# An Antibody Fv Against Archaeal Lipoate–Protein Ligase

The target is a lipoate–protein ligase from Archaea, possibly one domain of it: MTRSGSVKVPDGKLVEVTLTGDERIESARVTGDFFLEPPEARAELEAALEGKPLDVDREALVEAIEAVDAQFIGFDADHLAEATMEAIA

The starting antibody Fv, with VH and VL each numbered sequentially from its first residue: VH: QVQLQQSGPELVRPGVSVKISCKGSGYTFTIGSMHWVKQSHAKSLEWIGVFYPFTGTTNYNQKFKGRATMTVDKSSSTAYMELARLTSEDSAIYYCARVVVFSPGRRGLVYWGQGTSVTVSS VL: DIVLTQSPASLAVSLGQRATISCRASESVSLFGFNFMNWFQQKPGQPPKLLISAASHRLSGVPARFIGSGSGTDFSLNIHPVEEDDTAMYFCQQNVDGTFTFGGGTKLEIK

This is the structural model for those sequences.
């Protein structure tokens, strides 16, 4: 079952999350018109979301995203966490 | 909570190598980066390099390239930094540290190990 | 390779007064409209503690009397009013590219 959520950042970029899983996020895909430096960090952001329980709280998501050592351009960890929470809901 | 626990003090002779460990807990070890920083007797801080466990890639300060080797053991959530051909100038405290990215442009070394003292004496 | 020059190397400031520490970068540390300059405090026997990121953004729990400012190549840390607990080493640090470099450090003592 595929779930999705998105956030349009004010004066920023679109951040979209597509995920699957029943009790836990089994796979996650992060898309949008933002930039990452280095660009390989997209896969790492996806990996940071994977394995989280579907009842994860927002602060746990923010902490996991903030651990990815990359430059997020056009969004921040709070925006990605919000899109993820929308996808789970 | 994120914790970085380093190995204990080392007293070594010139010309040998030392290998320092840094065990991470309270986070997913394969996510993010592990940095190594030297602090000499003059209190100056020098970045040694970074290891990214997710990709296995590294970036070294040129000053240490060829003498410093960073590795990880994912199964034990432990990072290592080995420094070869030691001289008295390598006597220092060595730290492992992790970056947190708060928002665009706001990132920094937030979590630090307690430090490992290395003394090189003849 | 970006060199950070801190000044002064040390200073002694009376309790309640202002301490000003400057950091000059050999190249701009601005990218994407952000300043990639951090400030650390280090007390004896402890690892460095990140106080300020992106030139001026205090981390949670850092007192408002710590004010970072600057852009491009010229940055400063102001501490006002200084308190006895502020006796420490202070370092600037850039992370604008794939490398990290630190300033030479400033020792602050409270008279």
């Amino acid at each position: 079952m595929t779930r999705s959520g998105s956030v349009k950042v004010p004066d920023g970029k679109l951040v979209e999350v597509t995920l699957t899983g029943d009790e836990r996020i089994e796979s996650a895909r992060v898309t949008g018109d933002f930039f990452l430096e280095p660009p390989e960090a997209r896969a790492e952001l996806e990996a940071a979301l994977e394995g989280k329980p579907l009842d994860v709280d927002r602060e746990a998501l923010v902490e996991a995203i903030e651990a990815v050592d990359a430059q997020f351009i056009g969004f921040d960890a709070d925006h990605l966490a919000e899109a993820t929470m929308e996808a789970i809901a | 909570q994120v914790q970085l626990q380093q190995s204990g003090p080392e007293l070594v002779r010139p010309g040998v190598s030392v290998k320092i460990s840094c065990k991470g807990s309270g986070y997913t070890f394969t996510i993010g980066s592990m940095h190594w920083v030297k602090q000499s007797h003059a209190k100056s801080l020098e970045w040694i390099g970074v290891f990214y466990p997710f990709t296995g890639t590294t970036n070294y300060n040129q000053k240490f390239k060829g003498r410093a080797t960073m590795t990880v053991d994912k199964s034990s959530s432990t990072a290592y930094m080995e420094l070869a051909r030691l001289t008295s100038e390598d006597s220092a405290i060595y730290y492992c540290a992790r970056v947190v990215v708060f928002s665009p442009g706001r990132r920094g070394l937030v979590y630090w190990g307690q430090g490992t003292s290395v003394t090189v004496s003849s | 390779d970006i060199v950070l020059t801190q000044s002064p190397a040390s200073l002694a400031v009376s309790l309640g007064q202002r301490a000003t520490i400057s950091c000059r970068a050999s190249e701009s540390v601005s990218l994407f409209g952000f300043n990639f300059m951090n400030w650390f405090q280090q007390k004896p026997g402890q690892p460095p503690k990140l106080l300020i990121s992106a030139a001026s953004h205090r981390l949670s729990g850092v007192p408002a009397r710590f004010i970072g400012s600057g852009s491009g190549t010229d940055f400063s840390l102001n501490i006002h009013p200084v308190e006895e607990d502020d006796t420490a080493m202070y370092f600037c640090q850039q992370n604008v590219d794939g490398t990290f470099t630190f300033g030479g450090g400033t020792k602050l003592e409270i008279k």

Every structure and every binding outcome described here comes from computational prediction, not from laboratory measurement.

## VH H35F with VL F32A and F36Y

The variant carrying VH H35F, VL F32A and VL F36Y is a poorer predicted binder than the starting design, so none of the three mutations is kept. In CDR-H1, VH His35 hydrogen-bonds to target Asp69, whereas Phe35 has no steady contact with the target. In CDR-L1, VL Phe32 only grazes target Ile73; Ala32 instead forms a backbone-to-backbone hydrogen bond with target Asp11. VL Tyr36 keeps the packing of Phe36 on target Gln71, adds Ile73, and hydrogen-bonds to the backbone of Phe72 and Gly74. The binder also sits differently on the target. Losing a polar partner for Asp69 may contribute, but the three mutations cannot be separated.

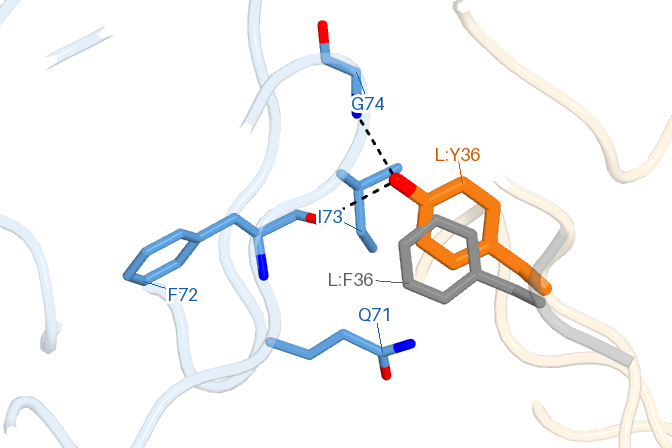
VL F36Y in close-up, with the old side chain in gray, the new one in orange and target residues Gln71, Phe72, Ile73 and Gly74 in blue; the old binder is laid onto the new pose. Each close-up shows one of several predicted models, with close polar atoms joined by dashes; the text goes by what most predictions agree on, which may be fewer bonds.

## VH V99D

V99D, a single mutation in CDR-H3, is predicted to impair binding severely, and Val99 stays. In the starting design, VH Val99 packs against target Asp69. With Asp99 the model no longer settles on a reliable placement, so there are no new contacts to read. A likely reason is charge: the mutation sets a second negative side chain beside a negative target residue.

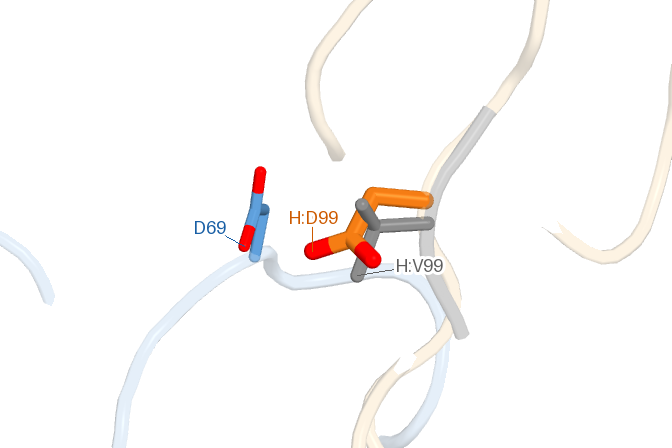
VH V99D near target Asp69, with the variant laid onto the earlier design's pose.

## VH V101I

With V101I, also in CDR-H3, the modelled interface deteriorates sharply, and the starting design remains the best so far. VH Val101 shares a backbone-to-backbone hydrogen bond with target Glu66 and packs on target Asp69 and Phe72. No trustworthy pose emerges for Ile101. The mutation keeps the hydrophobic character and adds only a little bulk, so one possible reading is that space here is tight.

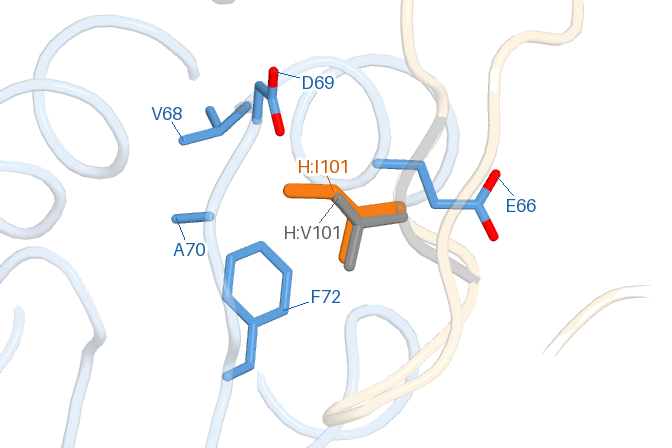
VH V101I beside target residues Glu66, Val68, Asp69, Ala70 and Phe72, with the variant laid onto the earlier design's pose.

## VH I31Q, V101K and P104F

For the combination of I31Q, V101K and P104F, predicted affinity decreases by a large margin, and all three are dropped. Before the change, VH Ile31 in CDR-H1 nestles against target Ala47, Ala48, Ala67 and Val68. Val101 holds its place by Glu66, Asp69 and Phe72, while Pro104 in CDR-H3 packs on target Phe75 and Asp76. The model finds no dependable arrangement for the replacements. Placing polar Gln31 against a largely nonpolar patch could be costly, though this variant cannot assign the loss to any one mutation.

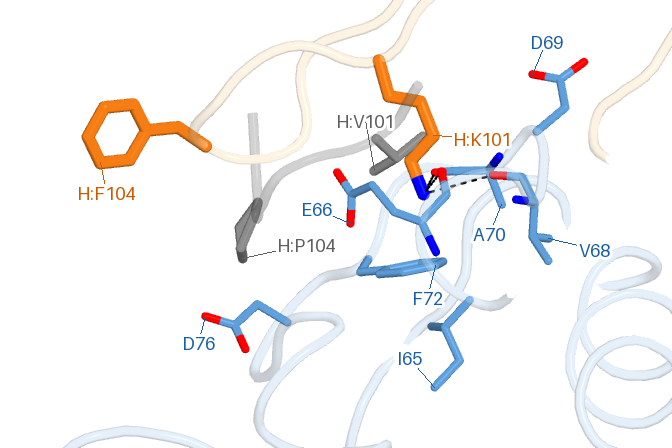
VH V101K and P104F, with target residues Ile65, Glu66, Val68, Asp69, Ala70, Phe72 and Asp76.

## VH T55S and V101Q

The variant pairing T55S with V101Q is a far poorer predicted binder, and neither mutation is carried forward. VH Thr55, in CDR-H2, has no steady contact with the target to lose. Val101 has its backbone bond to target Glu66 and its packing on Asp69 and Phe72. Once more the pose cannot be modelled with confidence. Gln is longer than Val, which would fit a site with little room, but the pair is not tested apart.

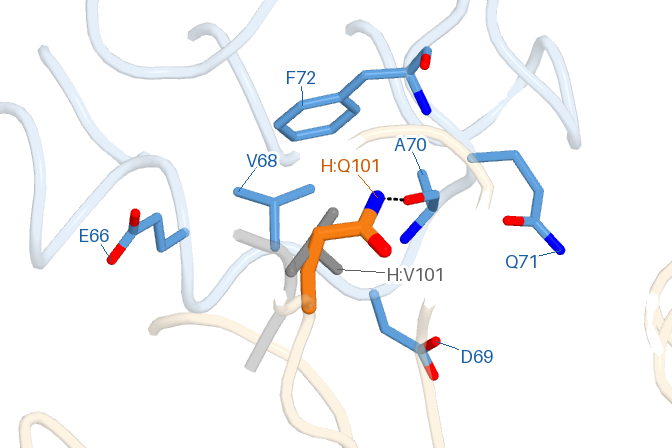
VH V101Q, with target residues Glu66, Val68, Asp69, Ala70, Gln71 and Phe72.

## VH Y52H

Y52H, in CDR-H2, leaves predicted binding about where it was, and Tyr52 is retained. VH Tyr52 packs on target Asp69, and His52 does the same. Elsewhere, VH Val101 gives up its own packing on Asp69. Both side chains are aromatic rings with some polar character, which may be why one can stand in for the other.

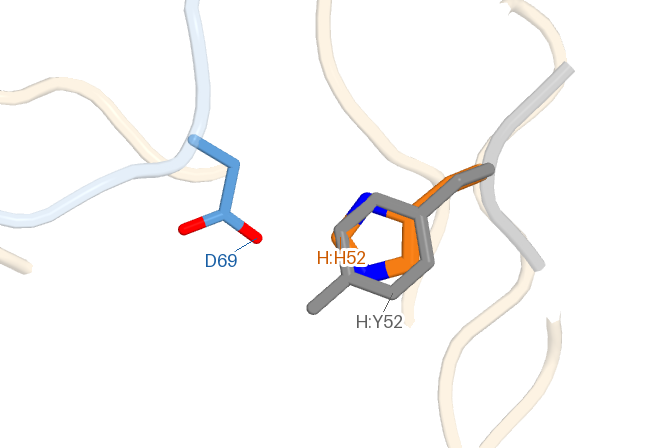
VH Y52H beside target Asp69.

## VH I31V and F102Q

Together, I31V and F102Q have a strongly negative predicted effect, and the starting residues remain. VH Val31 keeps the contacts of Ile31 with target Ala48, Ala67 and Val68 but loses Ala47. In CDR-H3, VH Phe102 makes only slight contact with target Glu66 and Asp76, while Gln102 packs on Glu66. These modest differences do not explain so large a drop, and the two mutations are not separated.

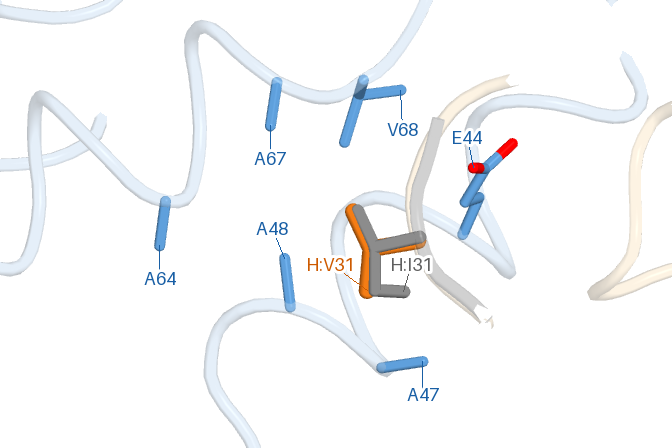
VH I31V, with target residues Glu44, Ala47, Ala48, Ala64, Ala67 and Val68.

## VH G105V

G105V, in CDR-H3, is predicted to impair binding greatly, so Gly105 stays. VH Gly105 touches target Gln71 only lightly, and a confident placement is lost with Val105. Since the original contact is so slight, the likelier problem is size: a branched side chain now occupies a spot that had none.

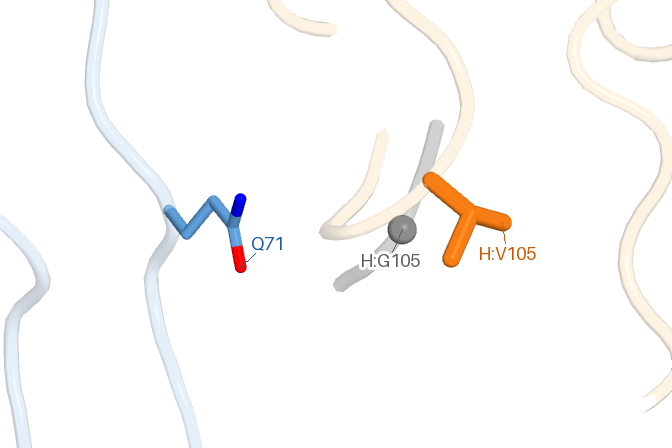
VH G105V near target Gln71.

## VH P104Q

P104Q, a single CDR-H3 mutation, is a better predicted binder than the starting design, and Gln104 is carried forward. VH Pro104 packs on target Phe75 and Asp76; Gln104 packs on target Ile73 instead. The list of contacts is no longer than before, and it does not show why the prediction improves.

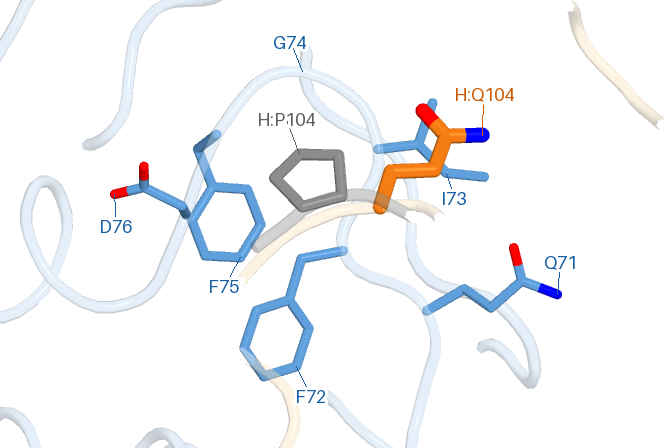
VH P104Q, with target residues Gln71, Phe72, Ile73, Gly74, Phe75 and Asp76.

## VH I31S, S103Y and R107Y

Added to the Gln104 design, the trio I31S, S103Y and R107Y causes a large fall in predicted affinity and is discarded. VH Ile31 packs on the target's Ala47, Ala48, Ala67 and Val68, and Ser103 in CDR-H3 brushes target Asp76. VH Arg107, also in CDR-H3, forms a salt bridge with target Asp69. The variant yields no reliable pose. Tyr107 has no positive charge with which to replace that salt bridge, a plausible part of the loss, though the other two mutations may share in it.

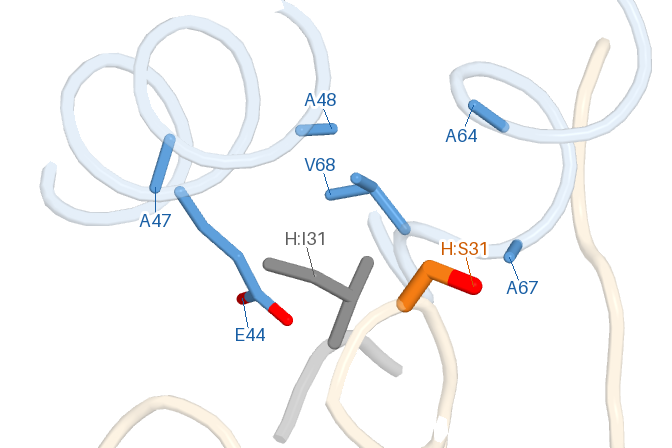
VH I31S, with target residues Glu44, Ala47, Ala48, Ala64, Ala67 and Val68, and with the variant laid onto the earlier design's pose.

## VH I31F and F54L

The pair I31F and F54L is predicted to bind about as well as the best design so far, which is left unchanged. The binder settles in a different pose. VH Phe31 packs on target Glu63, Ala64 and Ala67. In CDR-H2, VH Phe54 packs on target Ala43, Glu44 and Ala47, while Leu54 packs on Glu44, Ala47 and Ala48 and its backbone hydrogen-bonds to Glu44. Both positions remain hydrophobic, which may help the interface tolerate the exchange.

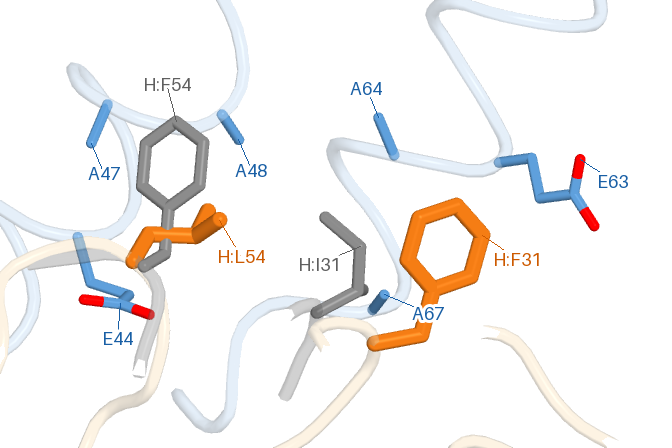
VH I31F and F54L, with target residues Glu44, Ala47, Ala48, Glu63, Ala64 and Ala67, and with the old binder laid onto the new pose.

## VH H35I and Y111L

With H35I and Y111L, the modelled interface becomes much poorer, and both mutations are set aside. VH His35 gives up its hydrogen bond to target Asp69, and Ile35 gains no steady contact. In CDR-H3, VH Tyr111 loses a faint touch on target Glu63. The pose shifts, so that VH Tyr52 and Phe54 gain contacts around target Glu44 and Ala48 while VH Ile31 loses Ala47, Ala48 and Val68. The side chain of Ile35 cannot hydrogen-bond to Asp69, which may matter, but the pair leaves the cause open.

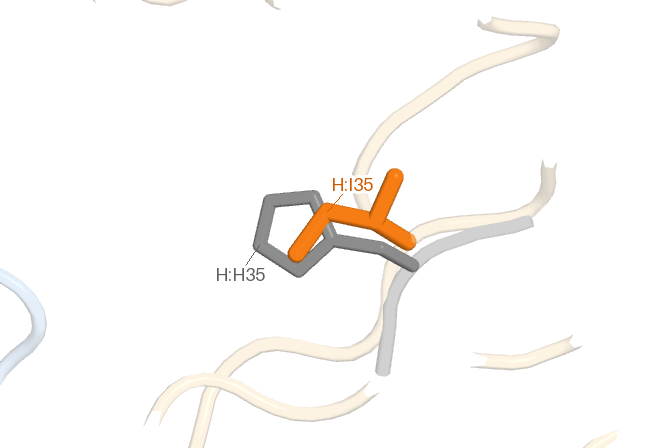
VH H35I, with the old binder laid onto the new pose and no target residue close enough to be drawn.

## VH G32L, Y52E and F54K

The variant with G32L, Y52E and F54K is a far poorer predicted binder, and the Gln104 design stands. The backbone of VH Gly32, in CDR-H1, hydrogen-bonds to target Glu44. VH Tyr52 packs on target Asp69, and Phe54 on Ala43, Glu44 and Ala47. No convincing pose is found after the change. Glu52 would bring a negative charge toward Asp69, a possible source of repulsion, but the mutations are not resolved individually.

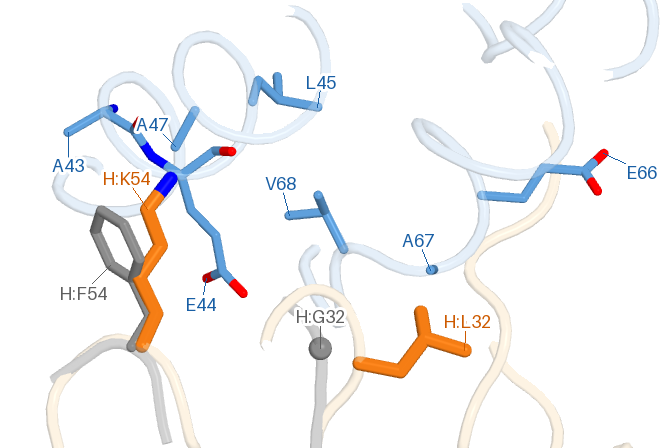
VH G32L and F54K, with target residues Ala43, Glu44, Leu45, Ala47, Glu66, Ala67 and Val68, and with the variant laid onto the earlier design's pose.

## VH S33R

S33R, alone in CDR-H1, has a large negative predicted effect, and Ser33 is kept. VH Ser33 both hydrogen-bonds to target Asp69 and packs on it. Arg33 has a charge opposite to that of Asp69, yet the model cannot place the variant confidently. Arg is much larger than Ser, so bulk may outweigh the favorable charge.

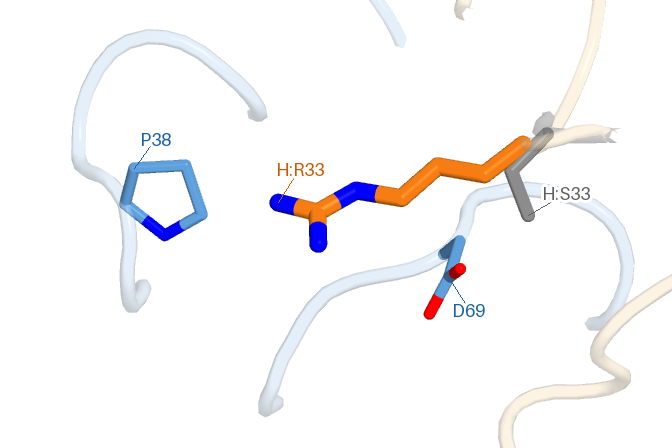
VH S33R, with target residues Pro38 and Asp69, and with the variant laid onto the earlier design's pose.

## VH F102R with VL F36Y

Combining VH F102R with VL F36Y is predicted to improve binding, and both mutations join Gln104 in the best design so far. VH Phe102 has only light contact with target Glu66, Asp76 and Ala77. Arg102 forms a salt bridge with Glu66 and a backbone-to-backbone hydrogen bond with Ala77. VL Tyr36 packs on target Gln71 as Phe36 does, and VH Ser103 now packs on target Asp76. The new pairing of opposite charges at Glu66 is a reasonable explanation, although the contribution of Tyr36 is not isolated.

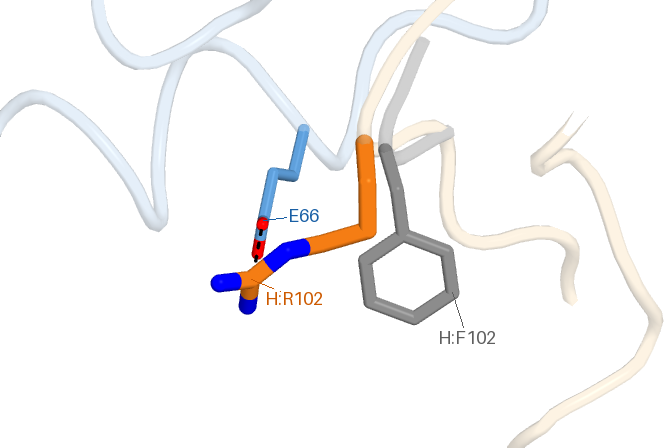
VH F102R beside target Glu66.

## VH S33G and V101N with VL F32Y

On this updated design, VH S33G and V101N with VL F32Y sharply reduce predicted affinity, and none is adopted. VH Gly33 loses the hydrogen bond to target Asp69 and barely reaches it. VH Asn101 keeps the backbone bond to target Glu66, and its side chain hydrogen-bonds to the backbone of Val68 and Ala70; it still packs on Phe72 but no longer on Asp69. VL Tyr32 packs on target Ile73. VH Arg102 loses its backbone bond to Ala77. Gly33 has no side chain to offer Asp69, which may weigh heavily, but the mutations arrive together.

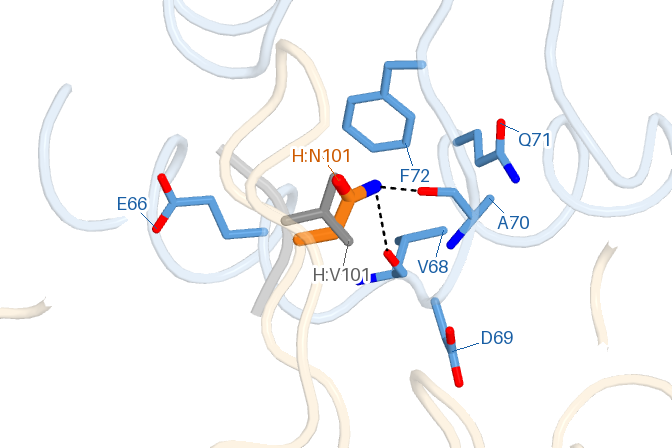
VH V101N, with target residues Glu66, Val68, Asp69, Ala70, Gln71 and Phe72.

## VH S33R on the updated design

S33R, now tested beside Gln104, Arg102 and VL Tyr36, is again predicted to impair binding greatly, and Ser33 remains. Here the contacts can be read: VH Arg33 packs on target Asp69, but the hydrogen bond made by Ser33 is gone, and no salt bridge takes its place. VH Tyr52 leaves Asp69 and instead packs on and hydrogen-bonds to target Glu44. The large side chain may be displacing its neighbor.

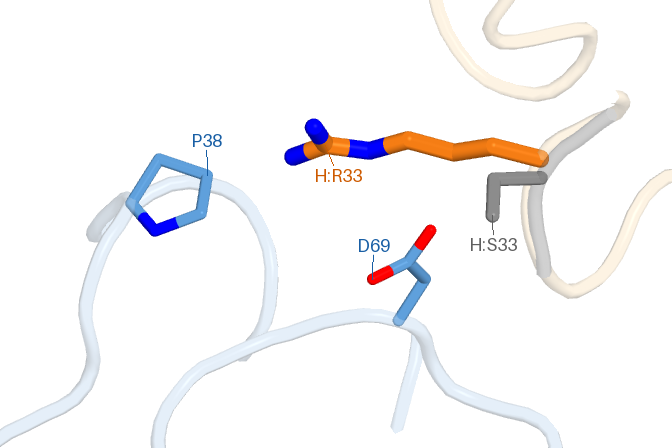
VH S33R on the updated design, with target residues Pro38 and Asp69.

## VH V101N, S103G and R107K

V101N, S103G and R107K together make a better predicted binder, and all three are carried forward. VH Asn101 keeps the backbone bond to target Glu66 and the packing on Phe72, trading contact with Asp69 for side-chain hydrogen bonds to the backbone of Val68 and Ala70. VH Gly103 touches the target only lightly, where Ser103 packed on Asp76. Lys107 preserves the salt bridge to Asp69. VH Gln104 now hydrogen-bonds to the backbone of target Gly74 and packs on Gly74 and Phe75, while Ile31 loses Val68. The added polar contacts of Asn101 may help, but no single mutation can claim the gain.

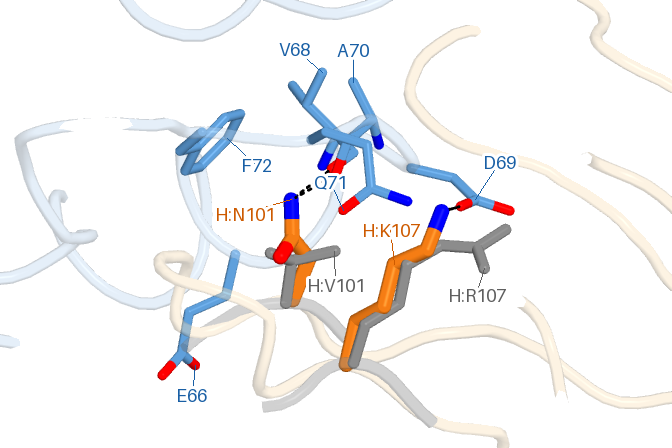
VH V101N and R107K, with target residues Glu66, Val68, Asp69, Ala70, Gln71 and Phe72.

## The final design

The last variant is the best overall, and it is predicted to bind far better than the starting design. It carries VH V101N, F102R, S103G, P104Q and R107K, together with VL F36Y: VH: QVQLQQSGPELVRPGVSVKISCKGSGYTFTIGSMHWVKQSHAKSLEWIGVFYPFTGTTNYNQKFKGRATMTVDKSSSTAYMELARLTSEDSAIYYCARVVNRGQGRKGLVYWGQGTSVTVSS VL: DIVLTQSPASLAVSLGQRATISCRASESVSLFGFNYMNWFQQKPGQPPKLLISAASHRLSGVPARFIGSGSGTDFSLNIHPVEEDDTAMYFCQQNVDGTFTFGGGTKLEIK

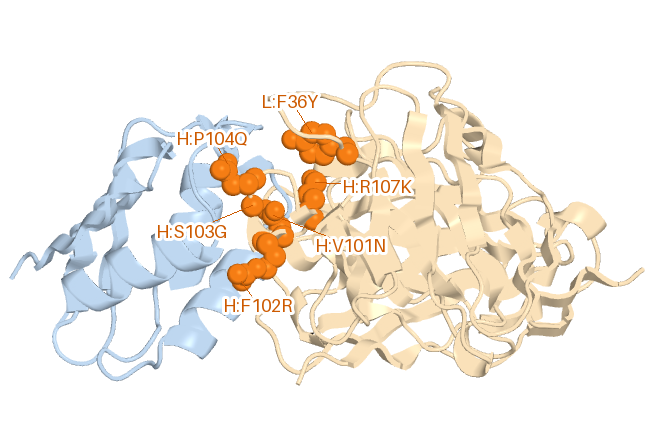
The whole final complex, with the target in pale blue, the binder in pale orange and the side chains that differ from the start shown as orange spheres.

## What this target wants from a binder

The predictions favor a binder that surrounds target Asp69 with small polar and positively charged groups. VH Ser33 and His35 hydrogen-bond to it, and position 107 supplies a positive charge, as either Arg or Lys. Arg at position 33 fares badly on two backgrounds, so charge alone does not suit that spot; a compact side chain does. Asp at position 99 is also strongly disfavored. The replacements tried at His35 all come in poorer combinations, which supports keeping it without proving its share.

Around target Ala47, Ala48 and Ala67, hydrophobic side chains look suitable at VH 31 and 54. Phe31 with Leu54 is tolerated, whereas Gln31, Ser31 and Lys54 appear only in much poorer combinations. Even Val31 falls in a poor pair, so hydrophobicity is no guarantee. At VH 52, Tyr and His perform alike.

CDR-H3 carries the changes that accompany the predicted gains. Position 101 disfavors Ile, and Lys and Gln do poorly in company. Asn offers side-chain hydrogen bonds to the target's backbone, but it appears in one better and one far poorer combination, so its benefit depends on its partners or remains unproven. Arg102 suits negatively charged Glu66, with the caveat that it arrives alongside VL Tyr36. Gln104 has the clearest support, since it improves the prediction alone. Gly105 is best left without a side chain.

On the light chain, aromatic residues line target Gln71 and Ile73. Tyr36 fits the final interface, though its own effect is never isolated, and Phe32 is best kept for now, since both replacements occur only in poorer combinations. The main things to avoid are negative charge near Asp69 and added bulk at VH 33, 101 and 105.